# Minibinder variants against a molybdopterin synthase sulfur carrier subunit

The target was the molybdopterin synthase sulfur carrier subunit from Myxococcales.

Target sequence: MTSTTDAPTTDPRDTASGGREVQVLYFAALREQVGRAEEQLTLPAGEVRVAELVRLLEAKHPQLRLDAVRVALNEEFADASAPVAPGDVVALIPPVSGG

Starting binder: EGYLFTDGDYFLILRKIRDNGRVRYSIKIDAKGKKREEVKKDFPTNTNNLSEKEFIRLIDKISKRLSPLGKRQLRHLKRAVLSQ

Folding the sequences together gives this model.
Amino acid sequence: MTSTTDAPTTDPRDTASGGREVQVLYFAALREQVGRAEEQLTLPAGEVRVAELVRLLEAKHPQLRLDAVRVALNEEFADASAPVAPGDVVALIPPVSGG
Amino acid sequence: EGYLFTDGDYFLILRKIRDNGRVRYSIKIDAKGKKREEVKKDFPTNTNNLSEKEFIRLIDKISKRLSPLGKRQLRHLKRAVLSQ
Repeated sequence: MTSTTDAPTTDPRDTASGGREVQVLYFAALREQVGRAEEQLTLPAGEVRVAELVRLLEAKHPQLRLDAVRVALNEEFADASAPVAPGDVVALIPPVSGG
Repeated sequence: EGYLFTDGDYFLILRKIRDNGRVRYSIKIDAKGKKREEVKKDFPTNTNNLSEKEFIRLIDKISKRLSPLGKRQLRHLKRAVLSQ
């Protein structure tokens, strides 16, 4: 049984919400740099990985410095190649010092 | 390997330390202003060799002092660190 993927094209019921969004959590100094603790971010079409998500956030918030930041997806640390999906919770966690 | 967390006047640094297959934890709990004396009284100042259970207990203890948002974010960080 295969159902077609229907979410991203057109949906007459899309008046309620998008559904291609992730919740971004900003930790520590990142909160001050962005001016908020949490944000919904709409994902571009296609496959998104953590590396691309980081670049999107840097483009959206030019003051943001994410070069050393750890990313956790749904409460698990993830590397730059990990896929990001709609509905994920993405935490940006600055390190204290190199390990 | 260390991770910074802040909420209001509180800040924490969490570490998971792997040493030849052994795991231990470190947590620093500090605060600004009048909350600093409260933290010094109620929490150990130097916690470099915690078991997993002790680490969880201290995080849960400080979480009670945090804002609702801070509680949710610290829970997320705690679980991410434990899952490494």

All complex structures and effects on binding described here were computed, not measured.

## Strand 1, helix 3 and the surrounding fold

The binder swap Tyr3→Trp, in strand 1, ranked worse than the starting design. Tyrosine had hydrogen-bonded to target Arg70 and rested against Arg70, Phe77 and Ile93. Tryptophan kept only the Phe77 and Ile93 contacts, while binder Glu1 formed a salt bridge with Arg70. The site probably suits a ring that also carries a hydroxyl.

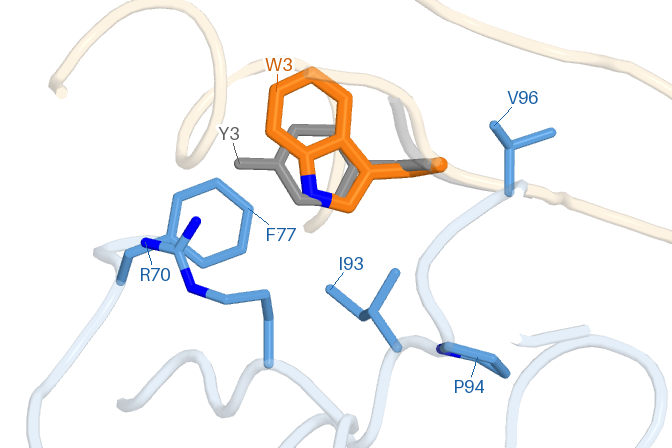
Tyr3→Trp near target Arg70, Phe77 and Ile93, with the old side chain in gray, the new one in orange and target residues in blue. Only one of the repeated predictions is pictured each time, with dashes for its possible hydrogen bonds; the description keeps to bonds found in a majority of the models.

Leu69→Val, in helix 3, came out ahead in the prediction and became the parent for the next mutant. Leucine had leaned on target Glu38, whereas valine only grazed Ala37 and Glu38. Binder Gln73 gained a hydrogen bond to the backbone of target Tyr26, and binder Thr6 lost its backbone hydrogen bond to target Arg31. The shorter side chain may have let the helix settle more favorably.

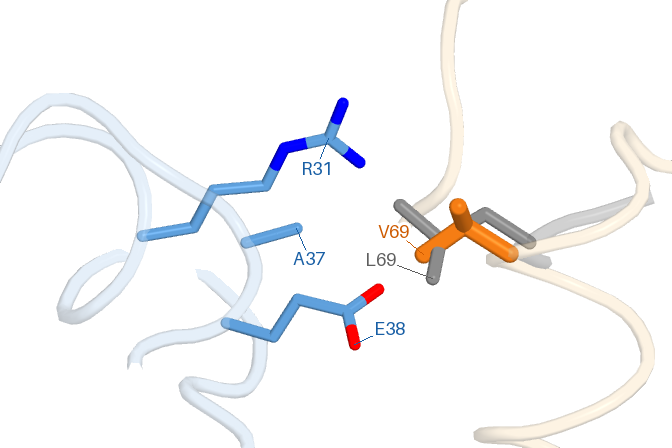
Leu69→Val with target Arg31, Ala37 and Glu38.

Asp30→Lys in strand 3, paired with Lys40→Glu in helix 1, left the ranking about the same. Neither position touched the target consistently before or after, which may explain why charge reversal was tolerated. Binder Leu4 picked up a contact with target Val96, but the swaps were not kept.

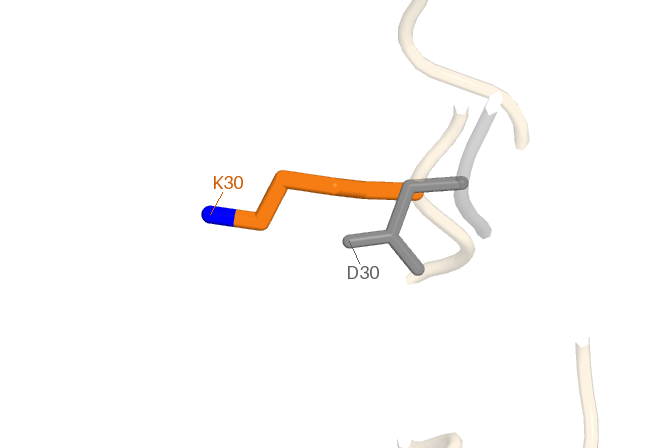
Asp30→Lys, with no target residue close enough to be drawn.

With Thr6→Gln in strand 1 and Ser83→Arg in helix 3, the next mutant was expected to be a stronger binder, and it became the parent. Glutamine lay against target Ala28, as threonine had. Serine had only brushed target Glu75 and Glu76, but arginine formed a salt bridge with Glu75 and hydrogen bonds to the backbone of Asn74 and Glu75. A long cationic side chain suits this acidic loop, although the pairing left each swap's share unresolved.

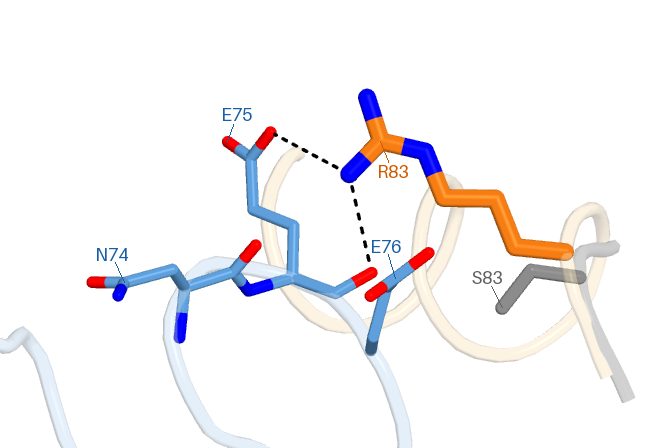
Ser83→Arg with target Asn74, Glu75 and Glu76.

Leu4→Phe, in strand 1, fell behind the parent in the prediction. Leucine had touched target Ala28 and Val96, and its backbone had hydrogen-bonded to that of Pro94. Phenylalanine retained only the Ala28 contact, suggesting that the larger ring disturbed the strand's fit against the target's C-terminal loop.

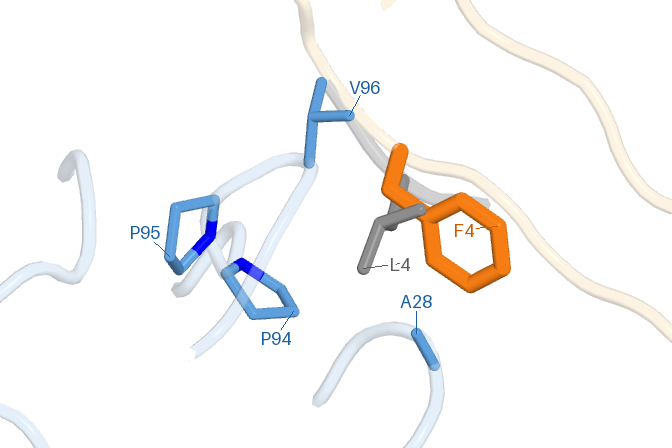
Leu4→Phe with target Ala28, Pro94, Pro95 and Val96.

The ranking hardly moved with Arg79→Lys in helix 3, and the parent stood. Lysine still lay against target Glu75 but lacked arginine's salt bridge, and binder Gln6 lost contact with target Ala28. The bridge appeared dispensable, perhaps because binder Arg83 also paired with Glu75.

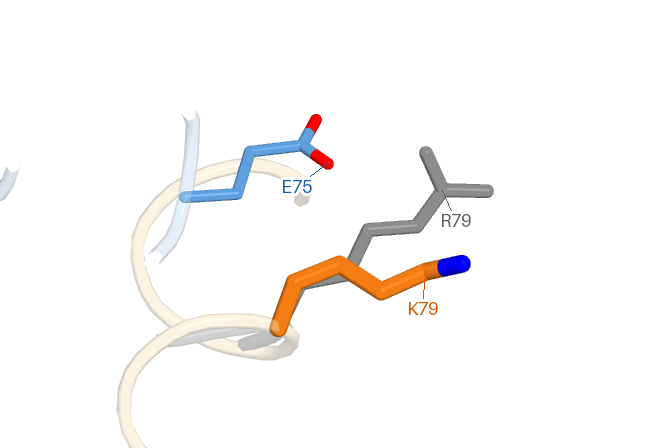
Arg79→Lys with target Glu75.

## The N-terminal loop and the first two strands

Combining Glu1→Arg at the N-terminus with Arg79→Trp gave a mutant expected to bind more weakly. Glu1 had only skimmed target Val96, while Arg1 sat against target Arg70, bringing two positive charges together. Trp79 touched target Glu75 without a salt bridge, and binder Val81 lost contact with target Phe77. Since Lys79 had given up the same bridge without penalty, charge repulsion or tryptophan's bulk seemed likelier causes, but neither swap was isolated.

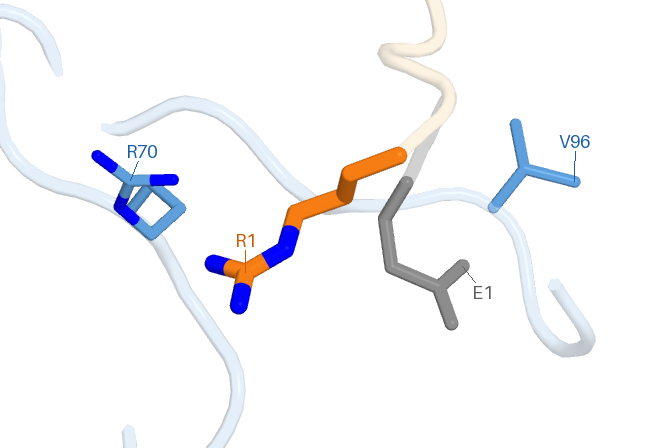
Glu1→Arg with target Arg70 and Val96.

Glu1→Gln ranked level with the parent and was not adopted. The marginal contact with target Val96 disappeared, and glutamine found no lasting partner. A negative charge at this position therefore seemed unnecessary.

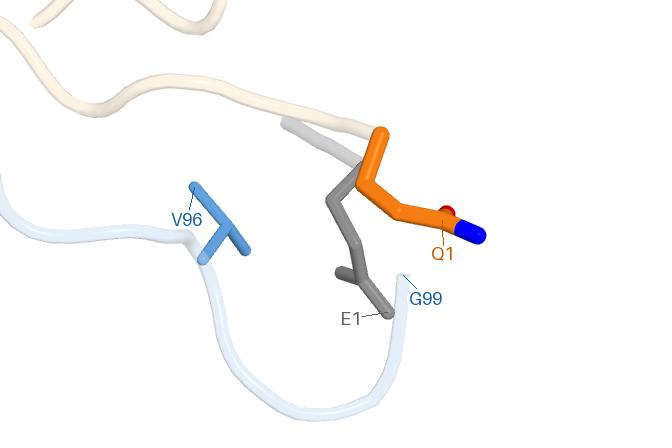
Glu1→Gln with target Val96 and Gly99.

Arg15→Glu, in strand 2, came out neither ahead nor behind in the prediction, so arginine stayed. It had been just within reach of target Val96 and Gly99, and glutamate made no consistent contact. The position was probably too peripheral for its charge to matter.

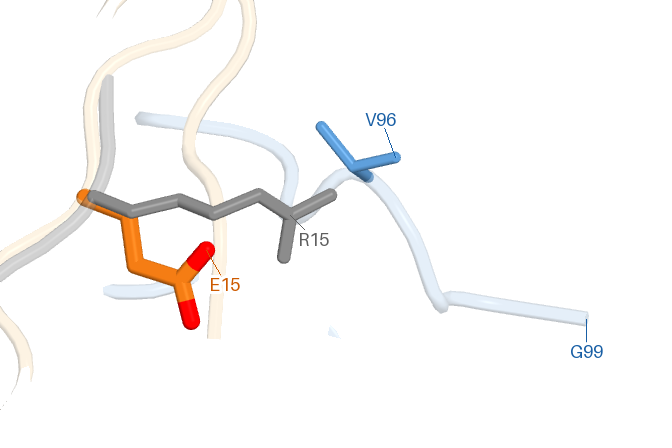
Arg15→Glu with target Val96 and Gly99.

A mutant carrying Gln6→Met and, in strand 2, Ile13→Met ranked about the same as the parent and was set aside. Met6 preserved the contact with target Ala28, and Met13 the one with Val96, while binder Glu1 gained a salt bridge to target Arg70. Flexible methionines apparently covered these small nonpolar residues about as well as the side chains they replaced.

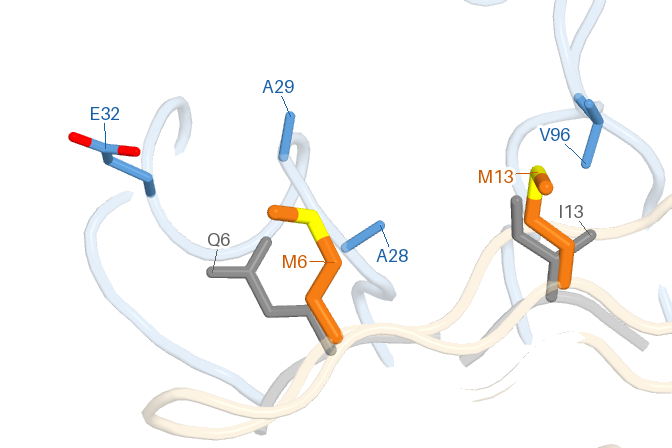
Gln6→Met and Ile13→Met with target Ala28, Ala29, Glu32 and Val96.

## Helix 3 and the strand contacts

His76→Tyr, in helix 3, ranked better and was carried forward. Histidine had contacted target Leu25, Asn74, Glu75, Val89 and Ala91, with a hydrogen bond to the Glu75 backbone. Tyrosine kept these, reached Phe27 and Ala72, and added hydrogen bonds to the backbone of Ala72, Asn74 and Val89. Its longer, hydroxyl-tipped ring seemed to match a nonpolar pocket edged with backbone polar groups. This evidently outweighed the loss of binder Ala80's backbone hydrogen bond to target Glu75 and binder Val81's contact with target Phe77.

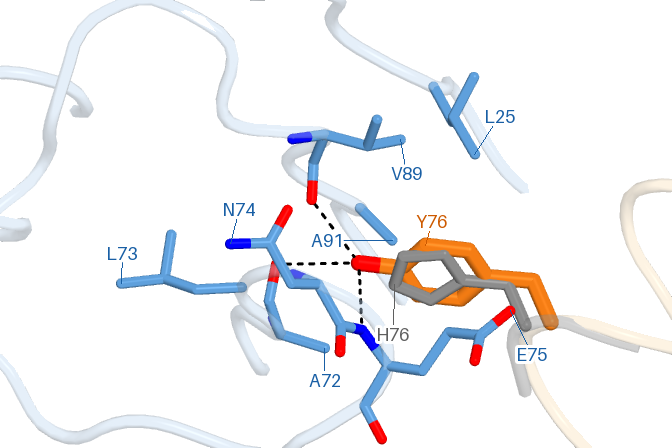
His76→Tyr with target Leu25, Ala72, Asn74, Glu75, Val89 and Ala91.

Ile13→Val made no appreciable difference to the ranking, and isoleucine was retained. Both side chains touched target Val96, so isoleucine's extra carbon probably contributed little.

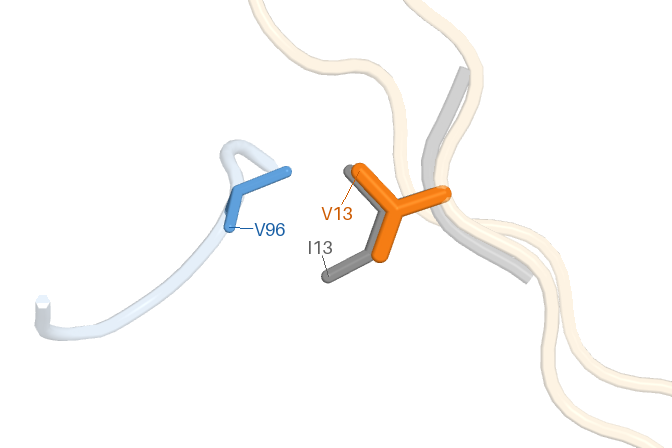
Ile13→Val with target Val96.

The Tyr76→Glu mutant was expected to be a far weaker binder. Of all tyrosine's partners, glutamate kept only target Glu75, hydrogen-bonding to its backbone but placing like charges close together. Binder Arg75 gained a salt bridge to that residue, while binder Ala80 lost touch with it. An emptied pocket and charge repulsion were the likely causes.

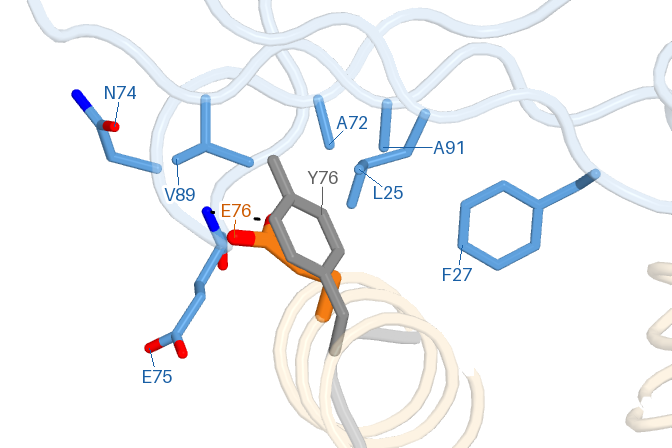
Tyr76→Glu with target Leu25, Phe27, Ala72, Asn74, Glu75, Val89 and Ala91.

Val69→Thr together with Ala80→Met, both in helix 3, came out far behind in the prediction. Threonine, like valine, only grazed target Arg31 and Ala37. Methionine added target Ala72 to alanine's contacts with Glu75 and Phe77. Elsewhere, binder Gln6 gained a hydrogen bond to target Glu32, and binder Arg83 a salt bridge to target Glu76. However, binder Leu4 and Gln73 lost their hydrogen bonds to the backbone of target Pro94 and Ala37, respectively, and binder Phe5 came away from target Phe27. Methionine's bulk may have shifted the binder, though a role for threonine could not be excluded.

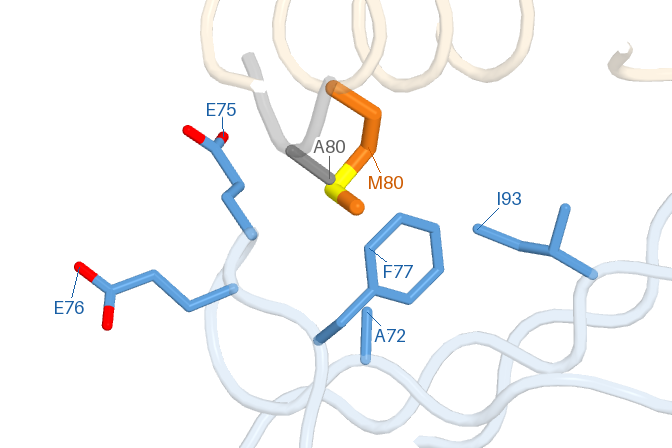
Ala80→Met with target Ala72, Glu75, Glu76, Phe77 and Ile93.

Ala80→Val ranked on a par with the parent and was not kept. Valine added contacts with target Ala72 and Ile93, and binder Tyr3 reached target Pro95. Tyr3 also stopped resting against target Arg70, and binder Arg83 lost its hydrogen bond to the target Glu75 backbone. The gains and losses appeared to cancel.

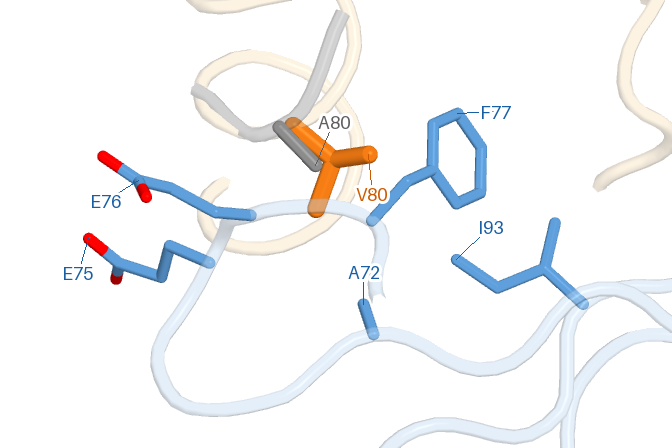
Ala80→Val with target Ala72, Glu75, Glu76, Phe77 and Ile93.

Phe5→Asp, in strand 1, ranked far worse. Both residues touched target Phe27, so the contacts alone did not explain the drop. Replacing an aromatic ring with a carboxylate probably put a poorly solvated charge against a nonpolar surface, and aspartate also tends to destabilize strands.

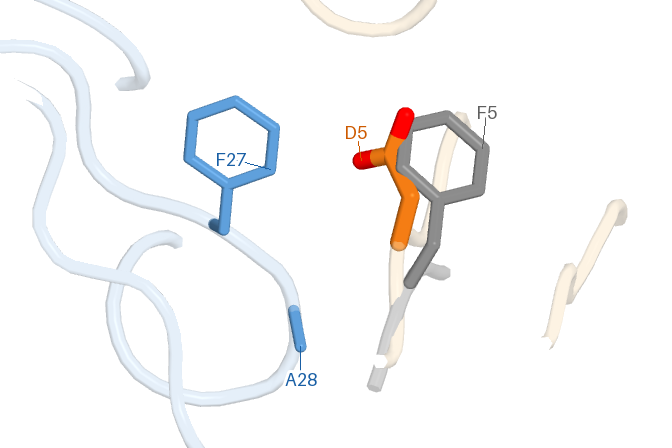
Phe5→Asp with target Phe27 and Ala28.

## The resulting interface

The best design carried Thr6→Gln, Leu69→Val, His76→Tyr and Ser83→Arg. It ranked far better than the starting binder, and its interface was predicted with confidence.

Final binder: EGYLFQDGDYFLILRKIRDNGRVRYSIKIDAKGKKREEVKKDFPTNTNNLSEKEFIRLIDKISKRLSPVGKRQLRYLKRAVLRQ

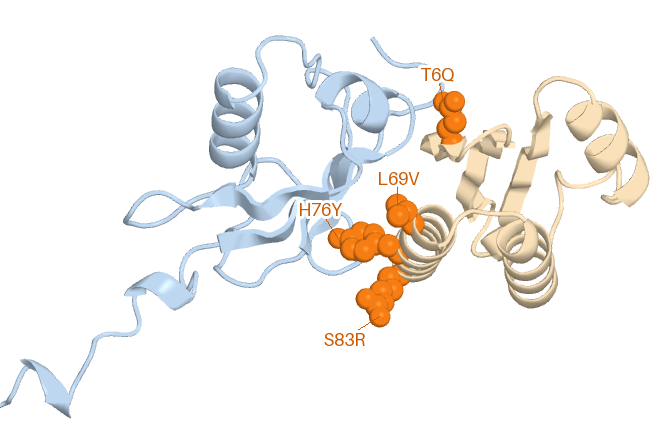
The final complex, with the target in pale blue, the binder in pale orange and side chains that differ from the start as orange spheres.

The predictions favored an interface carried by strand 1 and helix 3, with aromatic residues at three binder positions. Tyr76 filled the pocket around target Leu25, Ala72, Val89 and Ala91 and hydrogen-bonded to its backbone. Phe5 met target Phe27, and Tyr3 joined a hydrogen bond to target Arg70 with nonpolar contacts to Phe77 and Ile93.

Around these, the models favored leucine at binder position 4, valine at 69 and a small residue at 80. Arg83, facing the target's acidic Glu75–Glu76 loop, was favored in combination with Gln6. Position 13 accepted several nonpolar side chains, and charge mattered little at 15, 30 and 40.

The predictions argued most strongly against acidic residues at binder positions 5 and 76, and also against larger side chains such as Trp3 and Phe4. Arg1 with Trp79, and Thr69 with Met80, were disfavored as pairs.